# Editing a nanobody against a DNA binding domain protein from Agromyces

A surface that mixes acidic and hydrophobic side chains poses a chemical problem: a binder has to cover the nonpolar groups without stripping water from charges that it cannot pair. The site considered here offered such a mixture, spread over helices and loops of the methylated-DNA-[protein]-cysteine S-methyltransferase DNA binding domain-containing protein from Agromyces.

Target sequence: MPQQHAEGFVEAVLVVVADIPPGQVATYGDVAALLGSRGARAVGQVMARSGGDVPWWRVVRAGGRPPAGHAERARQHYLDEGTPLRPASDDDGYRIDLAACRWRA

Starting nanobody (VHH, 121 residues): EVQLVESGGRLVRTGGSLRLSCAASGFTSNLYLYGWFRQAPGKEREVVAAIIVDEESAWHADFVKGRFTISRDNAKNTVYLQMNSLKPEDTAVYYCAAVELGYEGFVGSYWGQGTQVTVSS

Folding the sequences together gives this model.
């Protein structure tokens, strides 16, 4: 099913994330919706455990917040890819401008 | 430069079978994750199947389960999509994607140019 394959959800999440173009982003909920899943939290768990192998910075929190705990590392990727950012006053220091670059699969 | 070349797409009748291939070349690190996607005219792109280099770690979308099987030839850096019991709804451009992984993690994602599959009534 997934019952015929031990790790089908992990593969699905990773291949979707790998498909997000440079300069665009999706939220965790966007990825879950593309897979027919309600599980933004489950997507987050896959990204935390296995996301280092895909363009993880292109998956962002609601409101355009960069991945938790990784705002500095992610910022360099966004600059390199031309991802539109806007300033923010919280600990992350910036937001991704979702209106300008939210991925439409 | 990494290149992915899909092949095998053609016209087939409903109920027929077809095997697509995706040959990878030009990489300097490991290609560890492959996926097959499709896009029909006027429709959103869909994820069809995915495989981490180990064939036991494969996923297939519900709309193709029991009919399509992703697999890999370990010796040739080639990924396949075996498509059986084809329906007109499977008509689309199919393309493969791959992820290159280096010692520090993600290096790059690559996509092929696509191969047309047409399923006639």
């Amino acid at each position: 099913m997934p019952q015929q394959h031990a790790e089908g959800f992990v593969e699905a999440v990773l291949v979707v994330v790998a498909d997000i173009p440079p300069g665009q982003v999706a939220t965790y909920g966007d990825v879950a919706a593309l897979l027919g899943s309600r599980g933004a939290r489950a997507v987050g768990q896959v990204m935390a455990r296995s996301g280092g192998d895909v363009p993880w910075w292109r998956v962002v929190r609601a409101g355009g917040r960069p991945p938790a705990g990784h705002a500095e590392r992610a910022r360099q990727h966004y600059l390199d890819e031309g991802t539109p950012l806007r300033p923010a006053s919280d600990d992350d220091g910036y937001r991704i401008d979702l209106a300008a670059c939210r991925w439409r699969a | 430069e990494v290149q992915l070349v899909e092949s095998g797409g053609r016209l087939v009748r409903t109920g027929g079978s077809l095997r697509l291939s995706c040959a990878a070349s030009g990489f300097t690190s490991n290609l560890y994750l492959y996926g097959w996607f499709r896009q029909a005219p006027g429709k959103e792109r869909e994820v069809v199947a995915a495989i981490i280099v180990d064939e036991e770690s494969a996923w297939h979308a519900d709309f193709v389960k029991g009919r399509f099987t992703i697999s890999r030839d370990n010796a040739k850096n080639t990924v396949y999509l075996q498509m059986n019991s084809l329906k007109p709804e499977d008509t689309a451009v199919y393309y493969c994607a791959a992820v290159e992984l280096g010692y520090e993690g993600f290096v790059g994602s690559y996509w092929g140019q696509g191969t047309q599959v047409t399923v006639s009534s």

All structures and outcomes were computed, and none was confirmed by experiment. Numbering runs sequentially along each chain and follows no antibody scheme. A script chose the edits, all in the binder's three complementarity-determining loops (CDRs), and applied each set to the best design so far. The starting nanobody could not be placed reliably on the target, so its contacts were unknown.

1. The first variant combined S57H and W59M in CDR2 with F106I and S109W in CDR3, removing two aromatic side chains and putting rings in place of two serines. Predicted binding was weaker than for the start. No dependable pose emerged to show which edit was responsible.

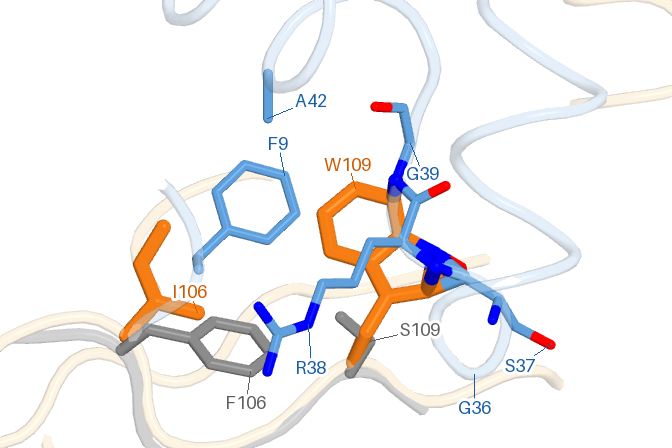
F106I and S109W are shown near target F9, S37 and R38, with old side chains gray, new ones orange and target residues blue. The close-ups each come from a single predicted structure, whose polar contacts are dashed; only those that persist from model to model count as bonds in the text.

2. L33Y exchanged a branched aliphatic side chain in CDR1 for a larger ring bearing a hydroxyl. The variant ranked lower than the start, and its placement was too uncertain to suggest why.

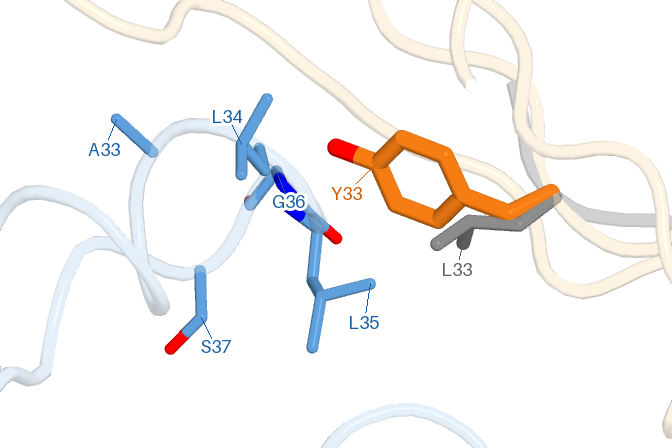
L33Y is shown with target L34, L35 and S37.

3. In CDR3, G108R replaced a flexible glycine with a long, positively charged arginine. This scored below the start. Arginine can pair with acidic groups, but no such partner could be identified.

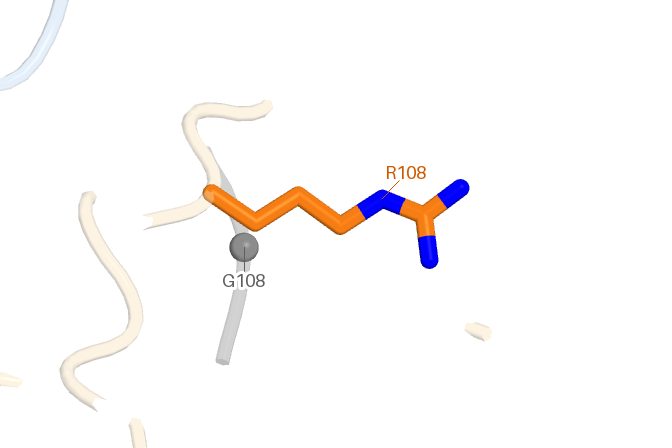
G108R is shown with no target residue near enough to draw.

4. Y34F removed a hydroxyl from CDR1, while E56T and S57Y took a negative charge from CDR2 and added a ring. Predicted affinity was lower, and the nanobody had no settled position.

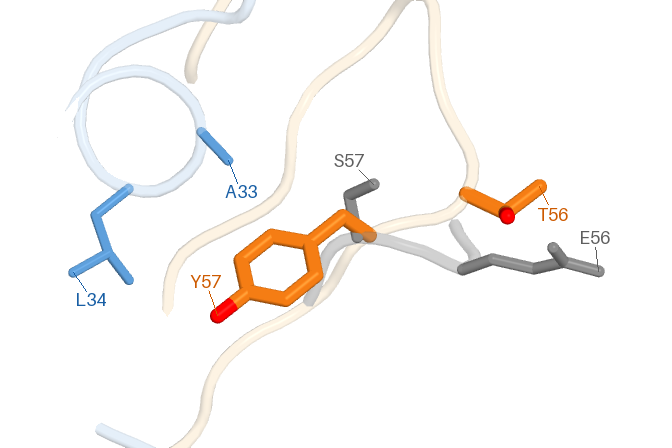
S57Y and E56T are shown with target A33 and L34.

5. Y34I and G35L put two aliphatic side chains in CDR1, and S57R and A58G gave CDR2 a positive charge and more backbone freedom. The result ranked lower than the start, with no trustworthy contacts to interpret.

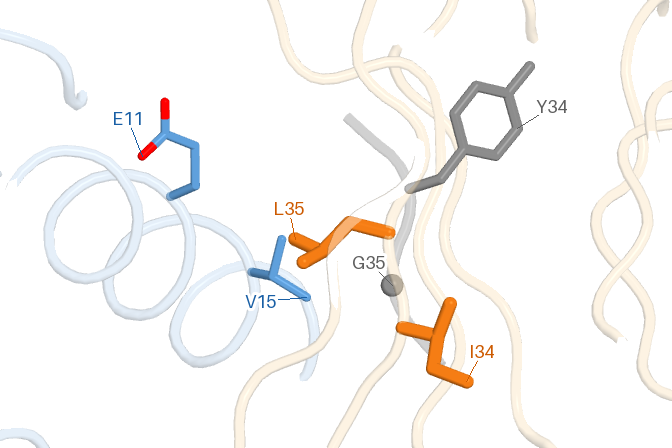
G35L and Y34I are shown with target E11 and V15.

6. This variant edited all three loops: Y32K in CDR1, S57T in CDR2, and L101P and F106Y in CDR3. The additions included a charge, a backbone constraint and a ring hydroxyl. Together they weakened predicted binding, and the pose remained unresolved.

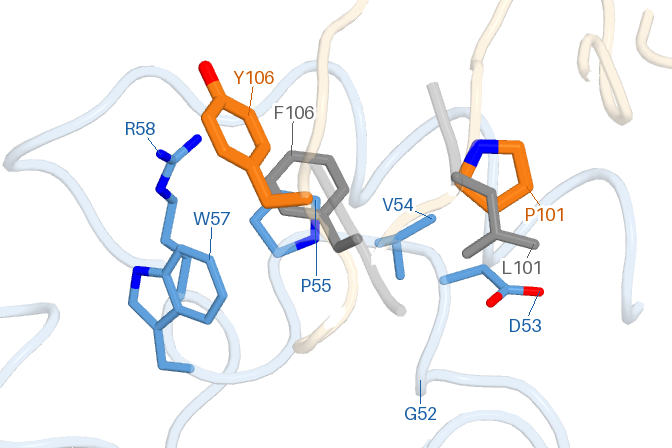
F106Y and L101P are shown with target D53, V54, P55 and W57.

7. Y32Q and L33Y moved a tyrosine one step along CDR1, leaving an amide behind, and F106Y added a hydroxyl in CDR3. The combination scored below the start and gave no reliable complex to explain the loss.

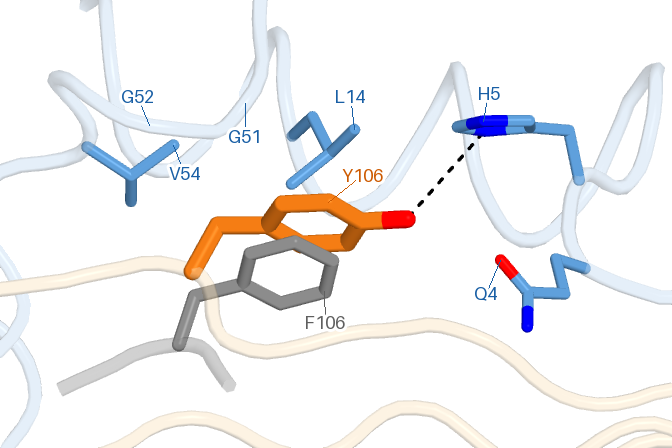
F106Y is shown with target Q4, H5, L14 and V54.

8. G35I placed a bulky, branched side chain at the end of CDR1. Predicted affinity fell. Since leucine here had also been part of a losing variant, space may have been limited, although no firm pose supported that inference.

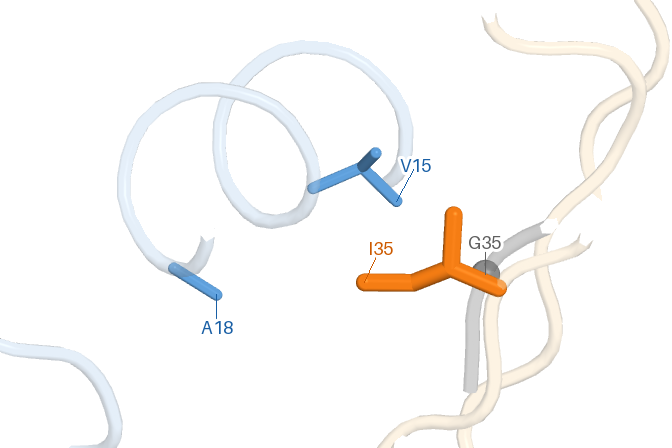
G35I is shown with target V15 and A18.

9. A50E and S57E added two acids to CDR2, while F106L removed a ring from CDR3. Predicted binding was weaker. Repulsion from the target's acids was conceivable, but the contacts could not be established.

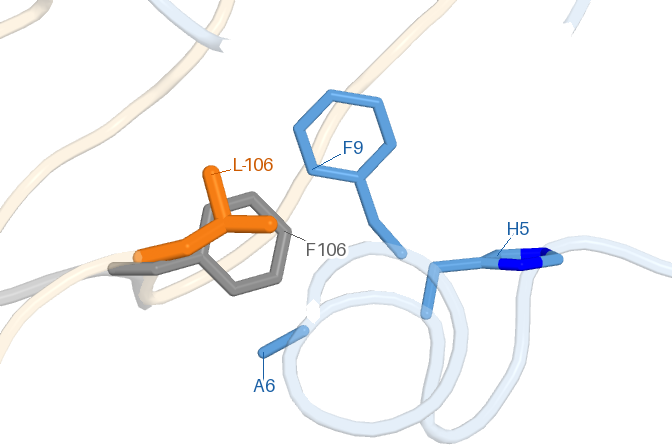
F106L is shown with target H5, A6 and F9.

10. W59K traded the broad indole in CDR2 for a flexible, charged lysine. It ranked lower than the start. The loss of a nonpolar surface may have mattered, though the binding geometry stayed uncertain.

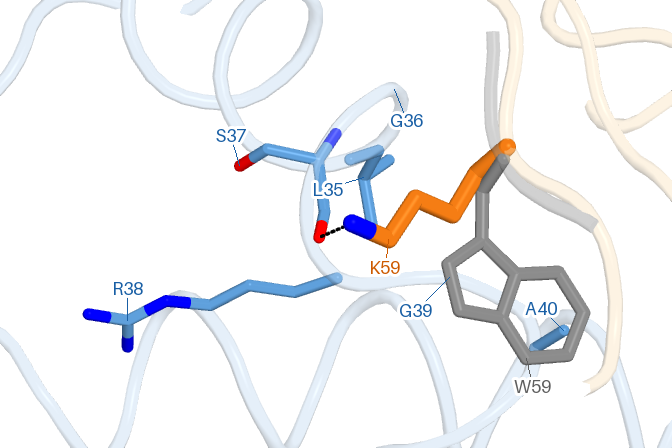
W59K is shown with target L35, S37 and R38.

11. Y34W enlarged an aromatic side chain in CDR1. The variant scored below the start, for reasons that its poorly defined pose did not reveal.

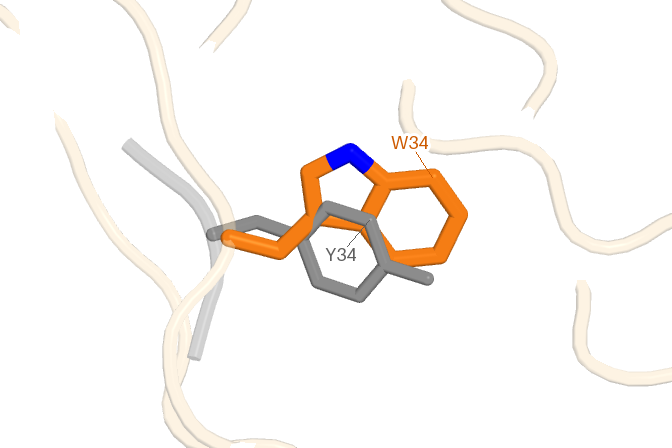
Y34W is shown without target residues, as none lay close enough.

12. Y32M replaced a CDR1 ring with a flexible thioether, while I52V shortened one CDR2 side chain and S57Y enlarged another. Predicted affinity was lower, with no credible placement. The start remained the best design so far.

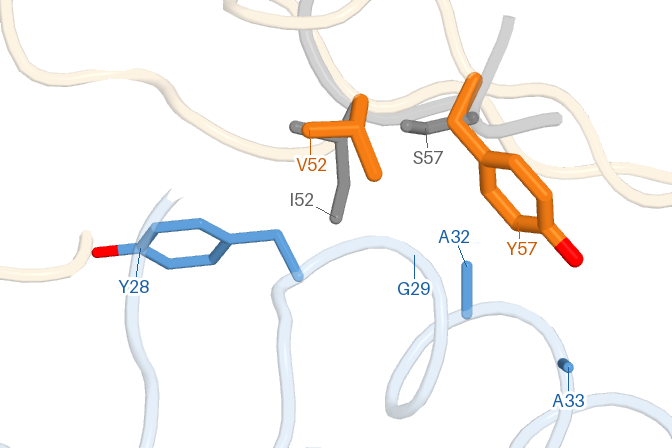
S57Y and I52V are shown with target Y28, G29, A32 and A33.

13. F106Y, on its own, added a hydroxyl to a CDR3 phenylalanine whose contacts were unknown. Predicted binding was far stronger, and the variant became the best design so far. The nanobody now took a defined pose, with its Y106 resting against target loop residues D53, V54 and P55 and the target's helical W57. A ring with a polar tip plausibly suited this partly polar patch, although no hydrogen bond from the hydroxyl was seen. The same edit had appeared in variants 6 and 7, where its companions evidently cancelled the benefit. Both had replaced binder Y32, but neither isolated that change.

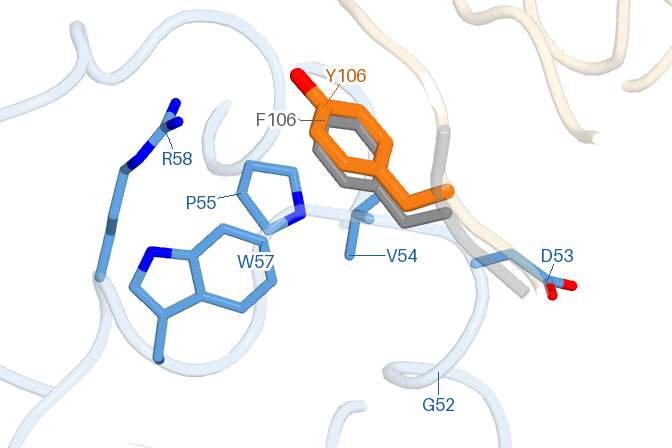
F106Y is shown with target D53, V54, P55 and W57.

14. L33F, I52K, S57N and Y106V came next. Binder L33 had lain against target L14 and V15, binder I52 and S57 had met target E11 through packing and a hydrogen bond respectively, and binder Y106 had covered the patch around target V54. The variant ranked far lower than the best design so far and lost its defined pose. With all three loops disturbed, no single edit could be blamed.

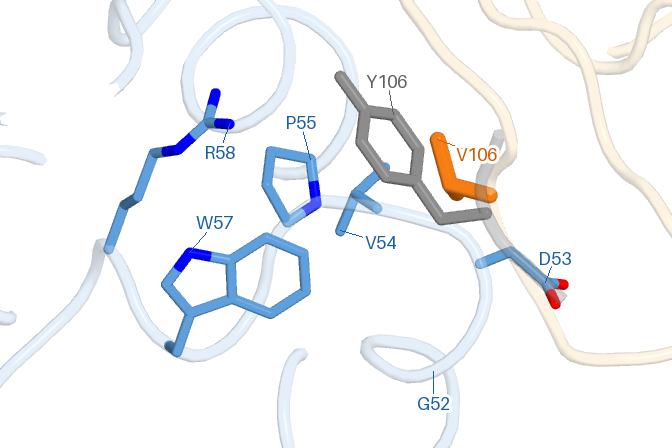
Y106V is overlaid on the earlier pose, beside target D53, V54, P55 and W57.

15. Y106V alone replaced the tyrosine that had touched target D53, V54, P55 and W57. Predicted affinity dropped sharply, and the nanobody could no longer be placed with confidence. Valine probably lacked the reach to span this patch. Since phenylalanine had also fared much worse than tyrosine, the hydroxyl seemed to matter as well as size. Binder Y106 was kept.

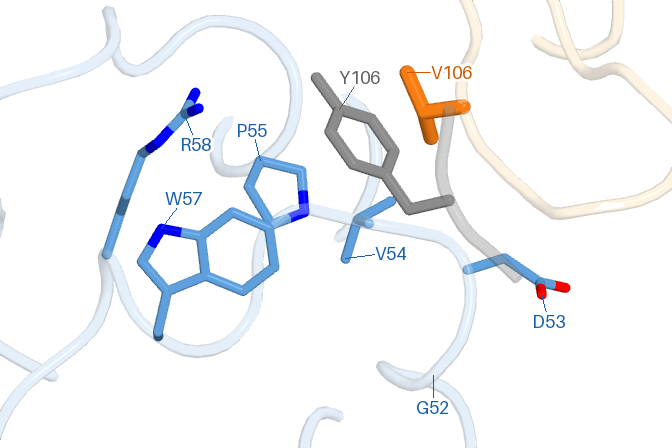
Y106V is shown with target D53, V54, P55 and W57.

16. I52N in CDR2 was combined with E100A, V107L and S109A in CDR3. Binder I52 had leaned on target E11, and binder S109 had hydrogen bonded to the backbone of target A18, while binder E100 and V107 had made no lasting contact. The modelled interface improved greatly, and all four edits were carried forward. In a shifted pose, binder N52 hydrogen bonded to target E11, giving the acid a polar partner in place of a hydrocarbon. Binder L107 packed against target D53 and V54, and binder A109 against target A18 and D19. Their backbones also formed hydrogen bonds with those of target D53 and A18, respectively. Binder A100 still had no steady partner, though removing a negative charge may have helped near an acidic site. Elsewhere, binder L33 traded target V15 for E11, binder V47 reached target L35, and binder V99 reached target V15. Binder Y32 parted from target D53, and binder F37 from target D19. The gain probably reflected a better overall fit and could not be assigned to one edit.

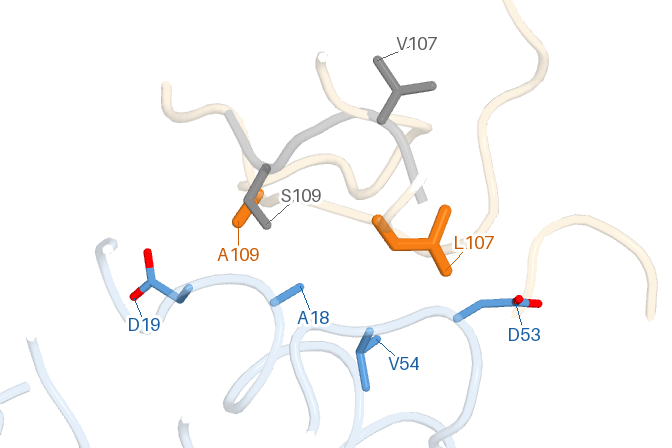
S109A and V107L are shown with target A18, D19, D53 and V54.

17. L33G removed a CDR1 side chain that had touched target E11 and L14, and A58Q lengthened a CDR2 residue that had grazed target G8. In CDR3, V99L enlarged a residue lying against target V15 and A18, and A109V one lying against target A18 and D19. The modelled interface deteriorated badly, so variant 16 stayed the best design so far. Binder G33 only brushed target E11, binder Q58 remained marginal, and binder L99 made just glancing contact along the target helix. Binder V109 kept its neighbours but lost the backbone hydrogen bond to target A18, and binder S57 lost its bond to target E11. New contacts from binder A50 to target A12 and from binder S57 to target E7 did not compensate. Possibly the larger CDR3 side chains held the helix away while glycine left a gap.

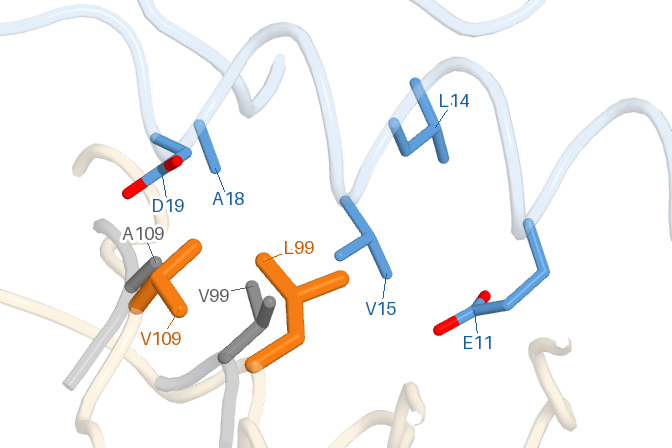
A109V and V99L are shown with target E11, L14, V15, A18 and D19.

18. L33Y in CDR1 came with E104N and G108R in CDR3. Binder L33 had contacted target E11 and L14, binder E104 had lacked a steady partner, and binder G108 had skimmed target A18. Predicted binding was stronger, and all three edits were kept. Binder Y33 extended its contacts to target V15, whereas binder N104 lightly touched target W57 and R58, and binder R108 only grazed target A18. Binder A50 gained contact with target A12, and binder A109 stopped packing against target A18 but kept their hydrogen bond. Wider coverage of the helix and a more positive CDR3 may both have contributed. L33Y and G108R had each lowered the ranking of the start, so any benefit from them presumably depended on the other edits present.

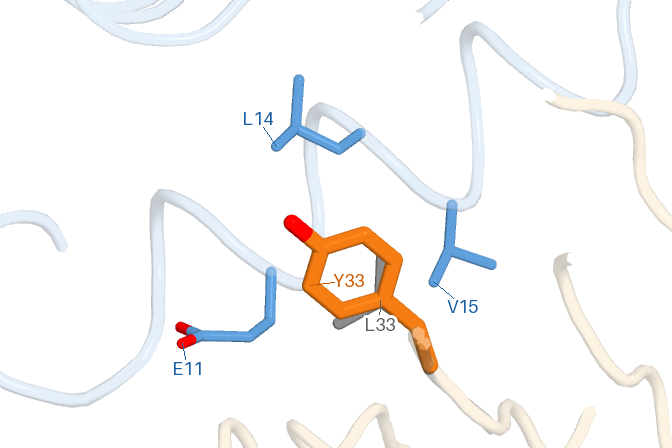
L33Y is shown with target E11, L14 and V15.

Variant 18 was the best design overall, ranking far higher than the start and having a confidently predicted interface. It carried L33Y, I52N, E100A, E104N, F106Y, V107L, G108R and S109A.

Final sequence: EVQLVESGGRLVRTGGSLRLSCAASGFTSNLYYYGWFRQAPGKEREVVAAINVDEESAWHADFVKGRFTISRDNAKNTVYLQMNSLKPEDTAVYYCAAVALGYNGYLRAYWGQGTQVTVSS

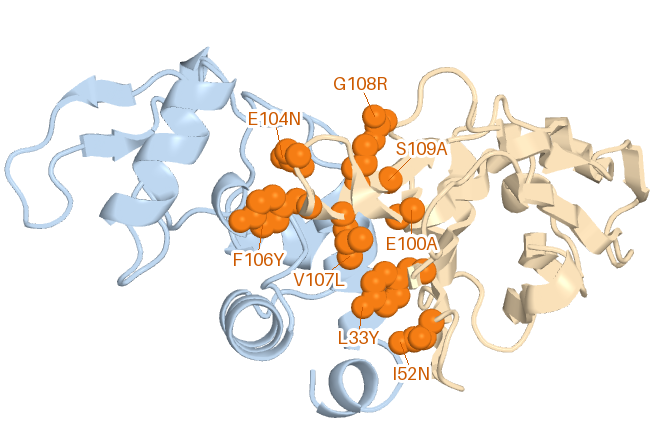
The whole final complex is shown with the target pale blue, the binder pale orange and the side chains that differ from the start as orange spheres.

The predictions most clearly favored tyrosine at binder position 106, where it finally lay against target D53, V54, W57 and H77. This was the only gain traced to a single edit. With less certainty about individual shares, they favored leucine at binder 107 and a small alanine at 109, both bonded to the target backbone. Over the nonpolar helix face formed by target L14, V15 and A18, they favored a large side chain at binder 33 and a compact valine at 99.

The favored design also gave the target's acids polar partners. Binder N52 and S57 hydrogen bonded to target E11, while the binder's framework residues R45 and W111 met target D19 with a salt bridge and a hydrogen bond. Binder F37 covered target V15, and binder V47 and W59 covered target L35, although the framework positions were never varied.

The predictions disfavored phenylalanine or valine at binder 106, as well as a set of edits that stripped the side chain from binder 33 while enlarging 58, 99 and 109. Both successful combinations removed an acid from CDR3, which suggested avoiding surplus negative charge. Overall, they favored close nonpolar packing along the target helix, hydrogen bond donors beside its acids, and a tyrosine on the nearby target loop.